# Side-chain changes in an antibody Fv against a bacterial cytidine deaminase

The surface covered by the antibody Fv lay mainly along a helix near the N terminus of a bacterial cytidine deaminase. It mixed acidic, basic and aliphatic side chains and extended onto neighbouring strand and loop residues. None of these binders was made or assayed, so all structures and binding effects are predictions.

Target sequence: MAGIDRLNDDELIKEALRVLGNAYAPYSRFPVGAVVETEVGVFEGVNVENASYGLTICAERIAIGAAVTAGAREVRTVAVASTSSPPASPCGACRQVIAEFGGGARVLLVNQRGERVETSIEALLPDSFSFDPPPAREGGRS

Starting Fv: VH: QVQLVQSGAEVKKPGASVKVSCKASGYNFTYGQIHWVRQAPGQGLEWMGYILISAGLIKYNEKFRGKATMTSDTSASTAYMELSSLRSDDTAVYYCARETVESVGMDYWGQGTTVTVSS VL: DIVMTQSPSTLSASVGDRVTITCKASQDVFDWLAWYQQKPGKAPKLLISDADSLASGVPSRFSGSGSGTEFTLTISSLQPDDFATYFCQQDLQTPVTFGQGTKLEIK

Folding the sequences together gives this model.
């Protein structure tokens, strides 16, 4: 937590609120912006909806996809901006994707009214499917 | 005591490029954002983009994507904007400006850099 | 893009007058609005942040109000130093956009 970490949260929140305006959400009319802080940098995403419901991609997954494409493996903070009151939480699919890359990730939920909630992926996914990395196979199998 | 000092005026021919610098002092350069704003002669203010210094995240106005390239050098506390393939309608004053998370708005501005593209 | 429309474009007034400049956003920007003053040959100067918060060092005769889509900048008693061009700016979404400006001239 170098001297910028507290201020960094406020910067991530501001960016999530700004990027929200680029969302493609004509079907739900519920734009979402997300910003993720990783070991390699900061990445953003917005929800991109599709008329075929299963093809909609949430903001958090787009941000994490951009981060992983740039080489990230550790998601430290996720800021999620929405228009709802209280601020919207990630959906279940997004919680699982965040947990894959950051089991200790902090989650900042914010809206344009200035309401904010700080939580964690551990709190959002208490009974999650947990998948430890496969153990190296003992010599008896290979 | 926050100060943004920009490089001096430039006169360029069409097709050339120019790199404008913006040296910051009096605050932690990695705190907040540096915006670039242009003002053509007799015209209003037009936002070109910003860089979030701590993360290197850059947002361009799509009008200037491909025309402007924004970078920073944290060790020199300096932001840069390069304009390529200059045309006469790129003639303007170019400002850098700081914005912090504490409030909405750009609270400190550089003095401006006049870029003139003629002939 | 969010379009910011100022009115009037030009305003003539005398020292001592109360002056009001209006800025309208094409969609809700909440209180993410700033006002700037610019004098010829000079950089803009921040006057109002967050729609209604006076920036450091700005005289108290300046005030801002409004939220959502309509905002006003008021100068309660115009001084000679206040003849300048005024811009509003929304800060909610990219591209960040300014109003077209209001030139305040001496009558």
């Amino acid at each position: 937590m170098a001297g910028i970490d507290r201020l960094n949260d406020d910067e991530l929140i501001k960016e999530a609120l700004r990027v929200l305006g680029n969302a493609y959400a004509p079907y739900s009319r519920f734009p979402v912006g997300a910003v993720v802080e990783t070991e390699v940098g900061v990445f953003e995403g917005v929800n991109v909806e599709n008329a075929s419901y299963g093809l909609t991609i949430c903001a958090e997954r787009i941000a994490i996809g951009a981060a992983v494409t740039a080489g990230a493996r550790e998601v430290r903070t996720v800021a999620v901006a929405s228009t709802s009151s209280p601020p919207a939480s990630p959906c279940g699919a997004c919680r699982q994707v965040i947990a894959e890359f950051g089991g200790g990730a902090r989650v900042l939920l914010v809206n344009q009214r200035g309401e904010r909630v700080e939580t964690s992926i551990e709190a959002l996914l208490p009974d999650s499917f947990s998948f430890d990395p496969p153990p190296a196979r003992e010599g008896g199998r290979s | 005591q926050v100060q943004l000092v920009q490089s001096g005026a430039e006169v360029k021919k069409p097709g050339a490029s120019v790199k404008v610098s913006c040296k910051a002092s009096g605050y932690n350069f990695t705190y907040g954002q540096i915006h670039w704003v242009r003002q053509a002669p007799g015209q209003g203010l037009e936002w070109m983009g910003y860089i979030l210094i701590s993360a290197g995240l850059i947002k361009y106005n799509e009008k200037f994507r491909g025309k402007a390239t924004m970078t920073s050098d944290t060790s020199a506390s300096t932001a840069y904007m390069e304009l390529s393939s200059l045309r006469s309608d790129d003639t303007a004053v170019y400002y850098c400006a700081r914005e912090t998370v504490e409030s909405v708005g750009m609270d400190y501005w550089g003095q401006g850099t006049t870029v003139t593209v003629s002939s | 893009d969010i379009v910011m429309t100022q009115s009037p474009s030009t305003l003539s007034a005398s020292v001592g007058d109360r002056v009001t400049i209006t800025c309208k956003a094409s969609q809700d920007v909440f209180d993410w609005l700033a006002w700037y003053q610019q004098k010829p040959g000079k950089a803009p100067k921040l006057l109002i942040s967050d729609a209604d918060s006076l920036a450091s060092g700005v005289p108290s005769r300046f005030s801002g109000s409004g939220s959502g889509t309509e905002f006003t900048l008021t100068i309660s008693s115009l001084q000679p130093d206040d003849f300048a061009t005024y811009f509003c700016q929304q800060d909610l979404q990219t591209p960040v956009t300014f109003g077209q400006g209001t030139k305040l001239e001496i009558k």

Binder residues are marked HC (heavy chain) or LC (light chain) and numbered sequentially along each chain; unmarked residues belong to the target. Each step was compared with the parent, the best design up to that point.

## Step 1: HC Lys59Asn

HC Lys59, in CDR-H2, formed a salt bridge with Glu44. Changing it to asparagine was predicted to weaken binding, and the parent was retained. The new contacts were uncertain, but a shorter, neutral side chain presumably forfeited the charge pairing.

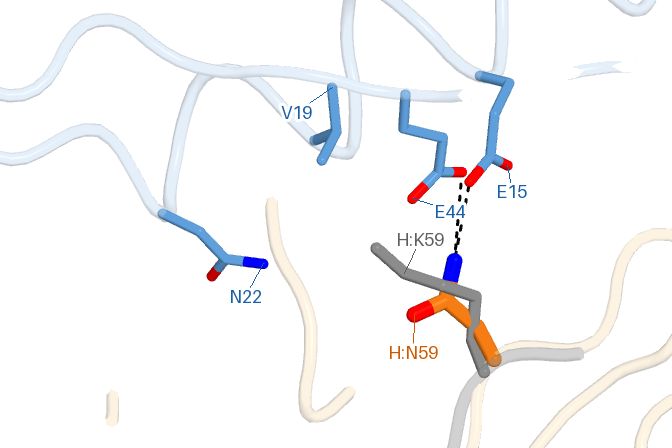
HC Lys59Asn near Glu15 and Glu44, with the old side chain gray, the new one orange and target residues blue. Throughout, dashed lines are the polar contacts of just the one model drawn; the text follows the consensus of the predictions, so the two can differ.

## Step 2: LC Phe30Ser

Serine replaced LC Phe30, which rested against Gln112 and Arg113. Predicted affinity was about the same, and the change was not kept. The serine could not be placed reliably, though the outcome suggested that the ring contributed little.

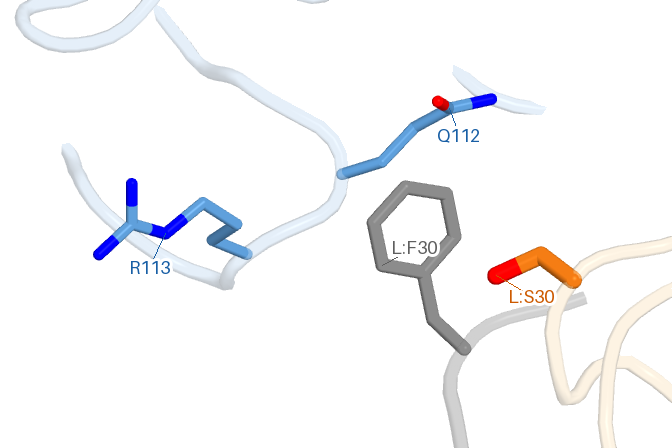
LC Phe30Ser beside Gln112 and Arg113.

## Step 3: HC Lys59Phe

HC Lys59, the partner of Glu44, was changed to phenylalanine. Predicted affinity was lower, so lysine stayed. No dependable geometry emerged, but losses with both a polar and an aromatic replacement pointed to a need for positive charge.

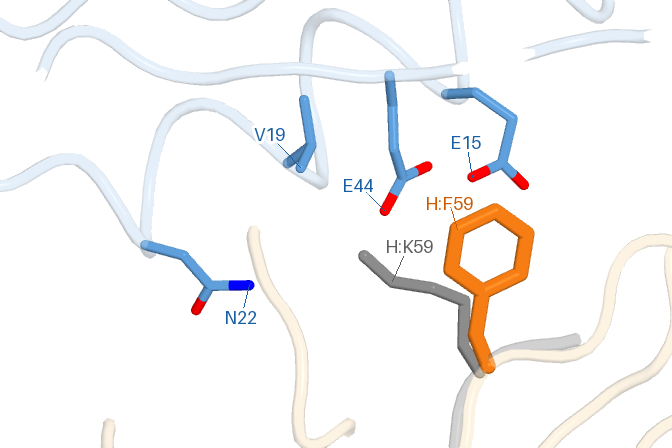
HC Lys59Phe laid onto the parent's pose, near Glu15 and Glu44.

## Step 4: HC Gly32Arg and LC Thr94Phe

Arginine replaced HC Gly32, whose backbone hydrogen-bonded to Glu11, and phenylalanine replaced LC Thr94, which grazed Arg18 and Asn22. The pair was predicted to impair binding and was dropped. The resulting arrangement was unclear; either larger side chain might have crowded the helix.

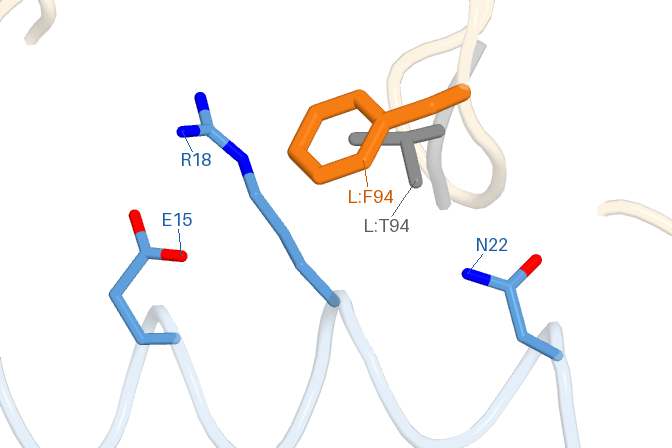
LC Thr94Phe with Glu15, Arg18 and Asn22.

## Step 5: LC Thr94Ser

LC Thr94, in light contact with Arg18 and Asn22, was changed alone to serine. This was predicted to weaken binding, and threonine remained. The new contacts were unresolved. Because serine preserves the hydroxyl, threonine's branched shape may have mattered, a feature that phenylalanine also lacked.

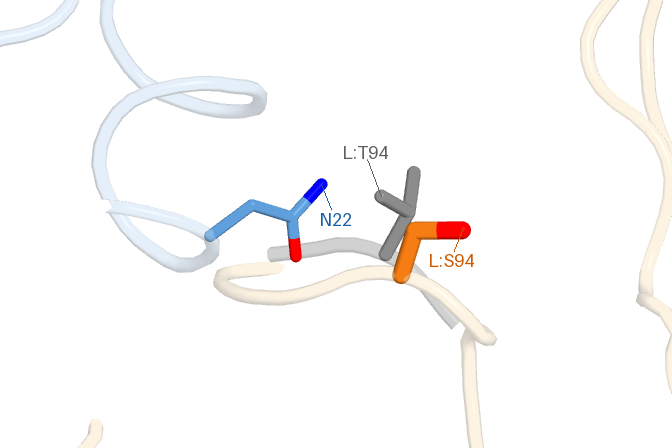
LC Thr94Ser beside Asn22.

## Step 6: HC Tyr50Lys and HC Val101His

HC Tyr50 lay against Glu15 and Arg18 and hydrogen-bonded to both, while HC Val101 contacted Asp10 and Glu11. With lysine and histidine in their respective places, predicted affinity was lower, and neither was kept. Losing the tyrosine's interactions was a plausible cost, but the model was uncertain and the effects could not be separated.

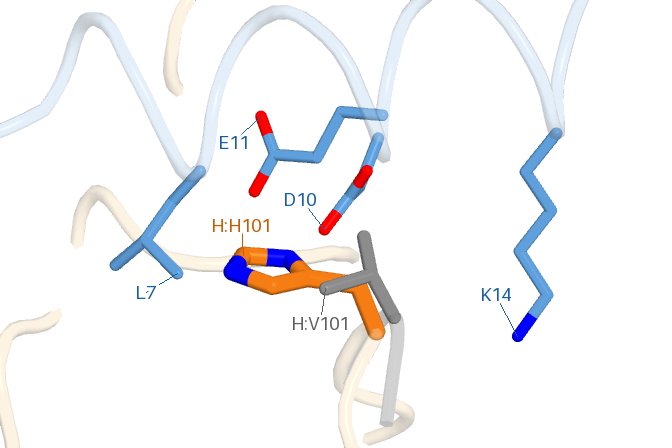
HC Val101His laid onto the parent's pose, near Asp10, Glu11 and Lys14.

## Step 7: HC Val101Tyr

Tyrosine replaced HC Val101 where CDR-H3 met Asp10 and Glu11. The change was predicted to impair binding and was discarded. Although the ring's position was unsettled, the site seemed to suit a compact side chain, consistent with the histidine-containing variant.

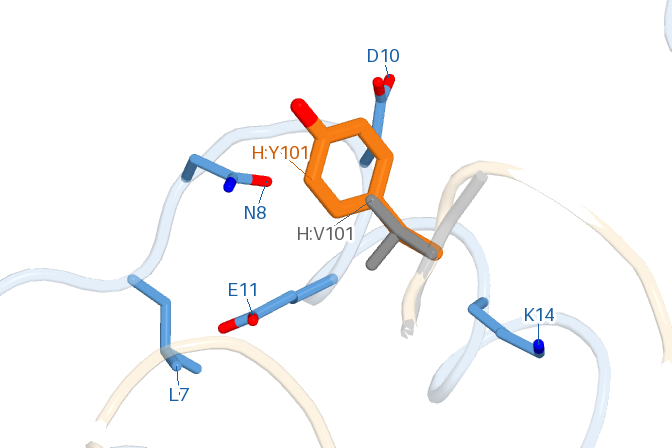
HC Val101Tyr among Leu7, Asp10, Glu11 and Lys14.

## Step 8: HC Tyr31Trp

HC Tyr31, in CDR-H1, leaned on Leu7. Predicted affinity was lower with tryptophan, leaving the parent in place. The larger ring may have been hard to accommodate, although no reliable structure showed this.

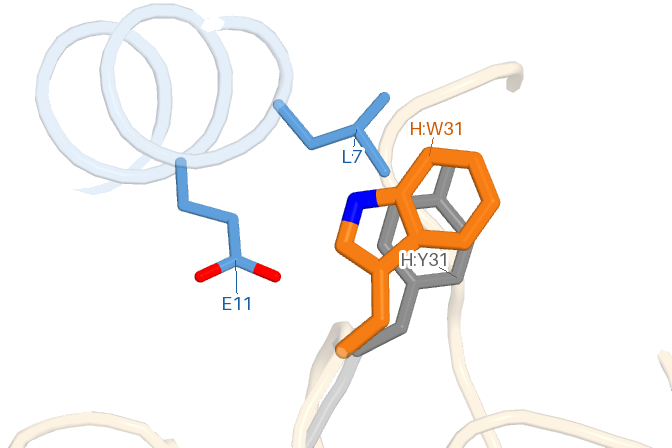
HC Tyr31Trp laid onto the parent's pose, beside Leu7 and Glu11.

## Step 9: LC Val96Leu

LC Val96, in CDR-L3, had no consistent contact with the target. Leucine there was predicted to strengthen binding greatly, and this variant became the parent. The longer side chain just reached Arg18. It may have filled space beside the arginine, but so slight a contact did not explain the size of the gain.

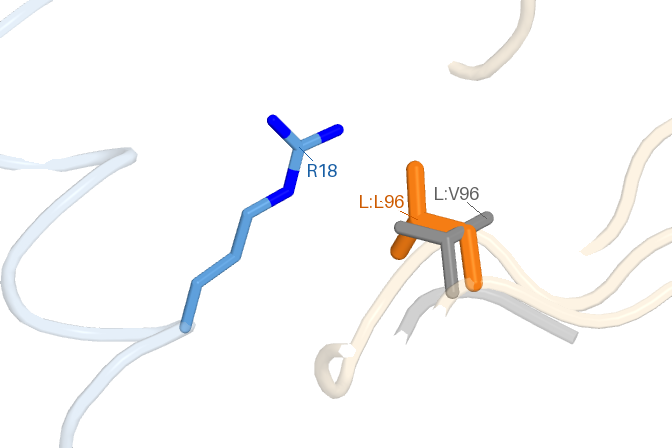
LC Val96Leu beside Arg18.

## Step 10: HC Val104Asn

Asparagine replaced HC Val104, a CDR-H3 residue without a stable target contact. Predicted affinity was higher, and the change was carried forward. The asparagine hydrogen-bonded to Lys14, probably offering the lysine's ammonium group an acceptor that valine could not supply.

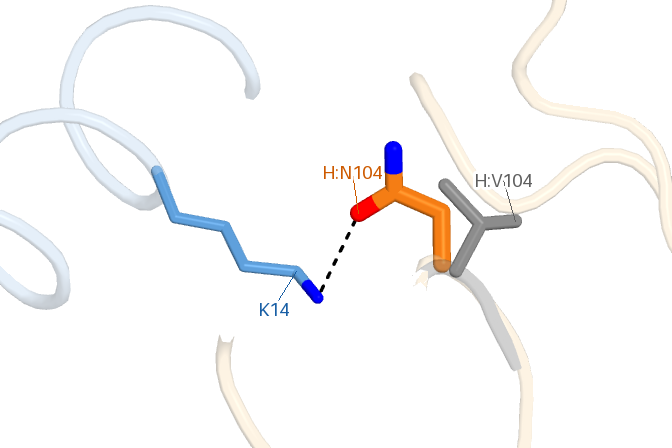
HC Val104Asn beside Lys14.

## Step 11: HC Tyr31Ser

In the current parent, HC Tyr31 only brushed Asn8 and Glu11. Serine left predicted affinity essentially unchanged and was not adopted. It lightly touched Glu11, while elsewhere LC Gln93 gained a hydrogen bond to the Gly21 backbone. The position appeared to tolerate a smaller side chain more readily than a larger one.

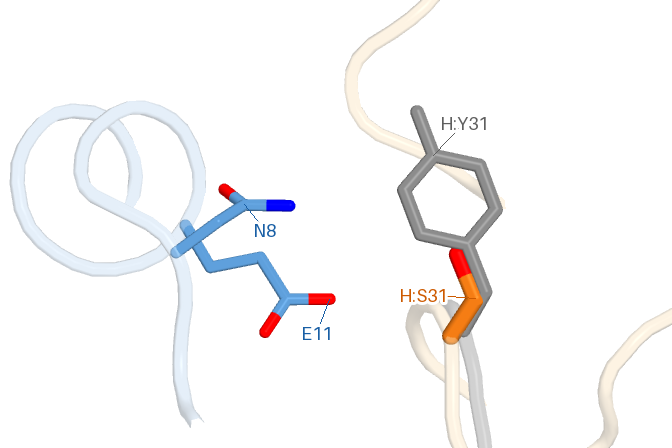
HC Tyr31Ser with Asn8 and Glu11.

## Step 12: LC Leu92Asn

LC Leu92, in marginal contact with Leu17, Arg18 and Gln112, was changed to asparagine. Binding was predicted to be much the same, so leucine stayed. Asparagine skimmed the same residues, suggesting that hydrophobicity mattered little here.

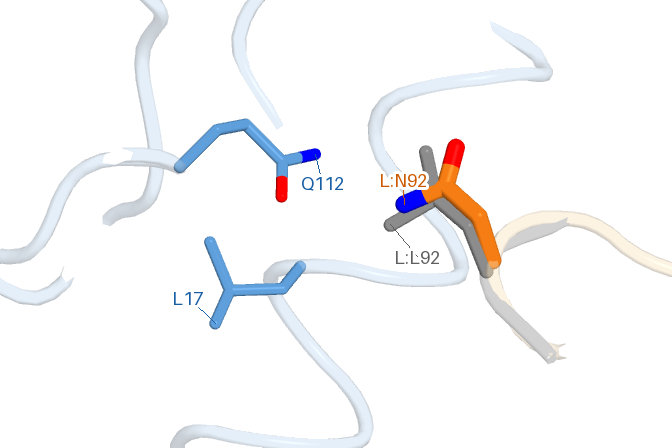
LC Leu92Asn near Leu17 and Gln112.

## Step 13: HC Ser54Asn

HC Ser54 hydrogen-bonded to Glu11 and shared a backbone-to-backbone hydrogen bond with Asp5. Changing it to asparagine had little effect on predicted affinity, and the parent was retained. Both bonds gave way to faint contacts with Asn8 and Glu11, implying that their net contribution was small.

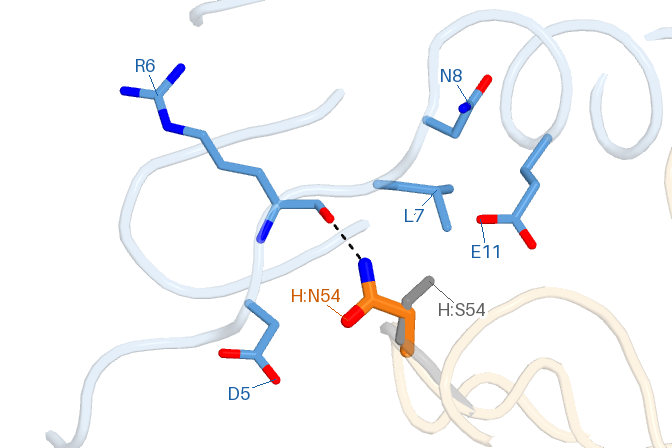
HC Ser54Asn near Asp5, Asn8 and Glu11.

## Step 14: LC Asp91Gly and LC Gln93Gly

Glycine replaced both LC Asp91, which held Arg18 through a salt bridge and a backbone hydrogen bond, and LC Gln93, which sat against Gly21. Together the changes were predicted to improve binding, and both were kept.

LC Gly91 preserved the backbone bond, and LC Gly93 grazed Arg18, Gly21 and Asn22. Elsewhere, LC Gln27 gained a hydrogen bond to the Gly21 backbone, HC Tyr31 settled against Leu7 and HC Lys59 against Glu44, while HC Tyr50 lost its hydrogen bond to Arg18. A more flexible CDR-L3 may have allowed an adjustment that outweighed the lost salt bridge, but neither change could be credited alone.

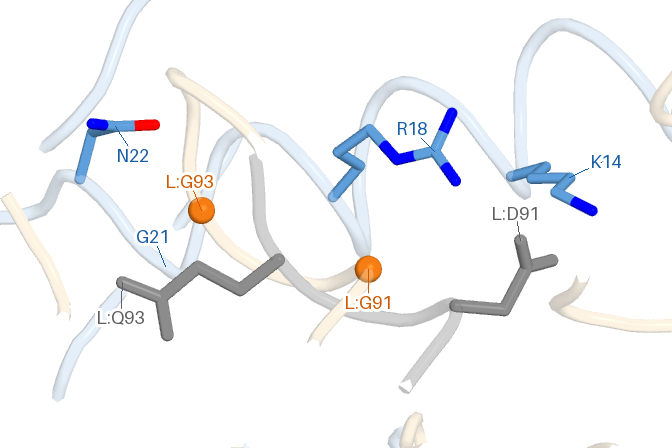
LC Asp91Gly and LC Gln93Gly with Lys14, Arg18, Gly21 and Asn22.

## The design with HC Val104Asn and LC Asp91Gly, Gln93Gly and Val96Leu

The best design combined these four changes. Its predicted affinity was far higher than that of the starting Fv, and its interface was modelled with confidence.

Final Fv: VH: QVQLVQSGAEVKKPGASVKVSCKASGYNFTYGQIHWVRQAPGQGLEWMGYILISAGLIKYNEKFRGKATMTSDTSASTAYMELSSLRSDDTAVYYCARETVESNGMDYWGQGTTVTVSS VL: DIVMTQSPSTLSASVGDRVTITCKASQDVFDWLAWYQQKPGKAPKLLISDADSLASGVPSRFSGSGSGTEFTLTISSLQPDDFATYFCQQGLGTPLTFGQGTKLEIK

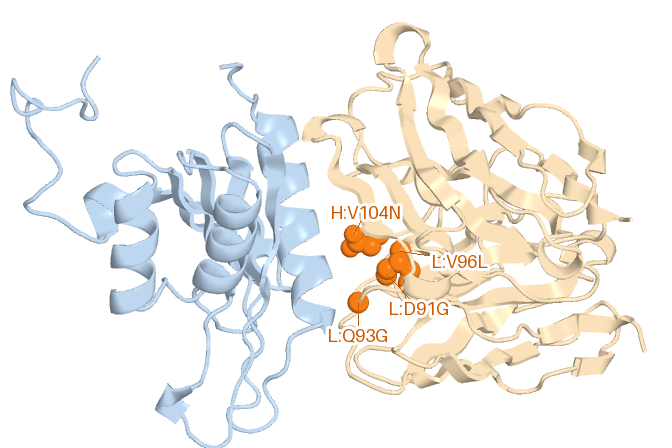
The final complex, with the target pale blue, the binder pale orange and side chains that differ from the start as orange spheres.

The predictions favored a binder that matched the helix's charges. HC Glu99 paired with Lys14 and Arg18, HC Lys59 paired with Glu15 and Glu44, and HC Gln33 hydrogen-bonded to Glu15 and Arg18. Lys14 also suited neutral acceptors, supplied by HC Asn104 and the CDR-H3 backbone. Aromatic HC Tyr50 and LC Trp32 and aliphatic HC Leu52 and HC Leu57 provided the surrounding packing.

Size also appeared to matter. The predictions preferred leucine at LC 96 against Arg18, compact valine at HC 101, threonine at LC 94, which finally hydrogen-bonded to Asn22, and glycines together at LC 91 and 93. LC 30, LC 92, HC 31 and HC 54 tolerated small polar replacements. The changes to avoid, as modelled, were neutral residues at HC 59, larger rings at HC 31 or HC 101, and serine at LC 94.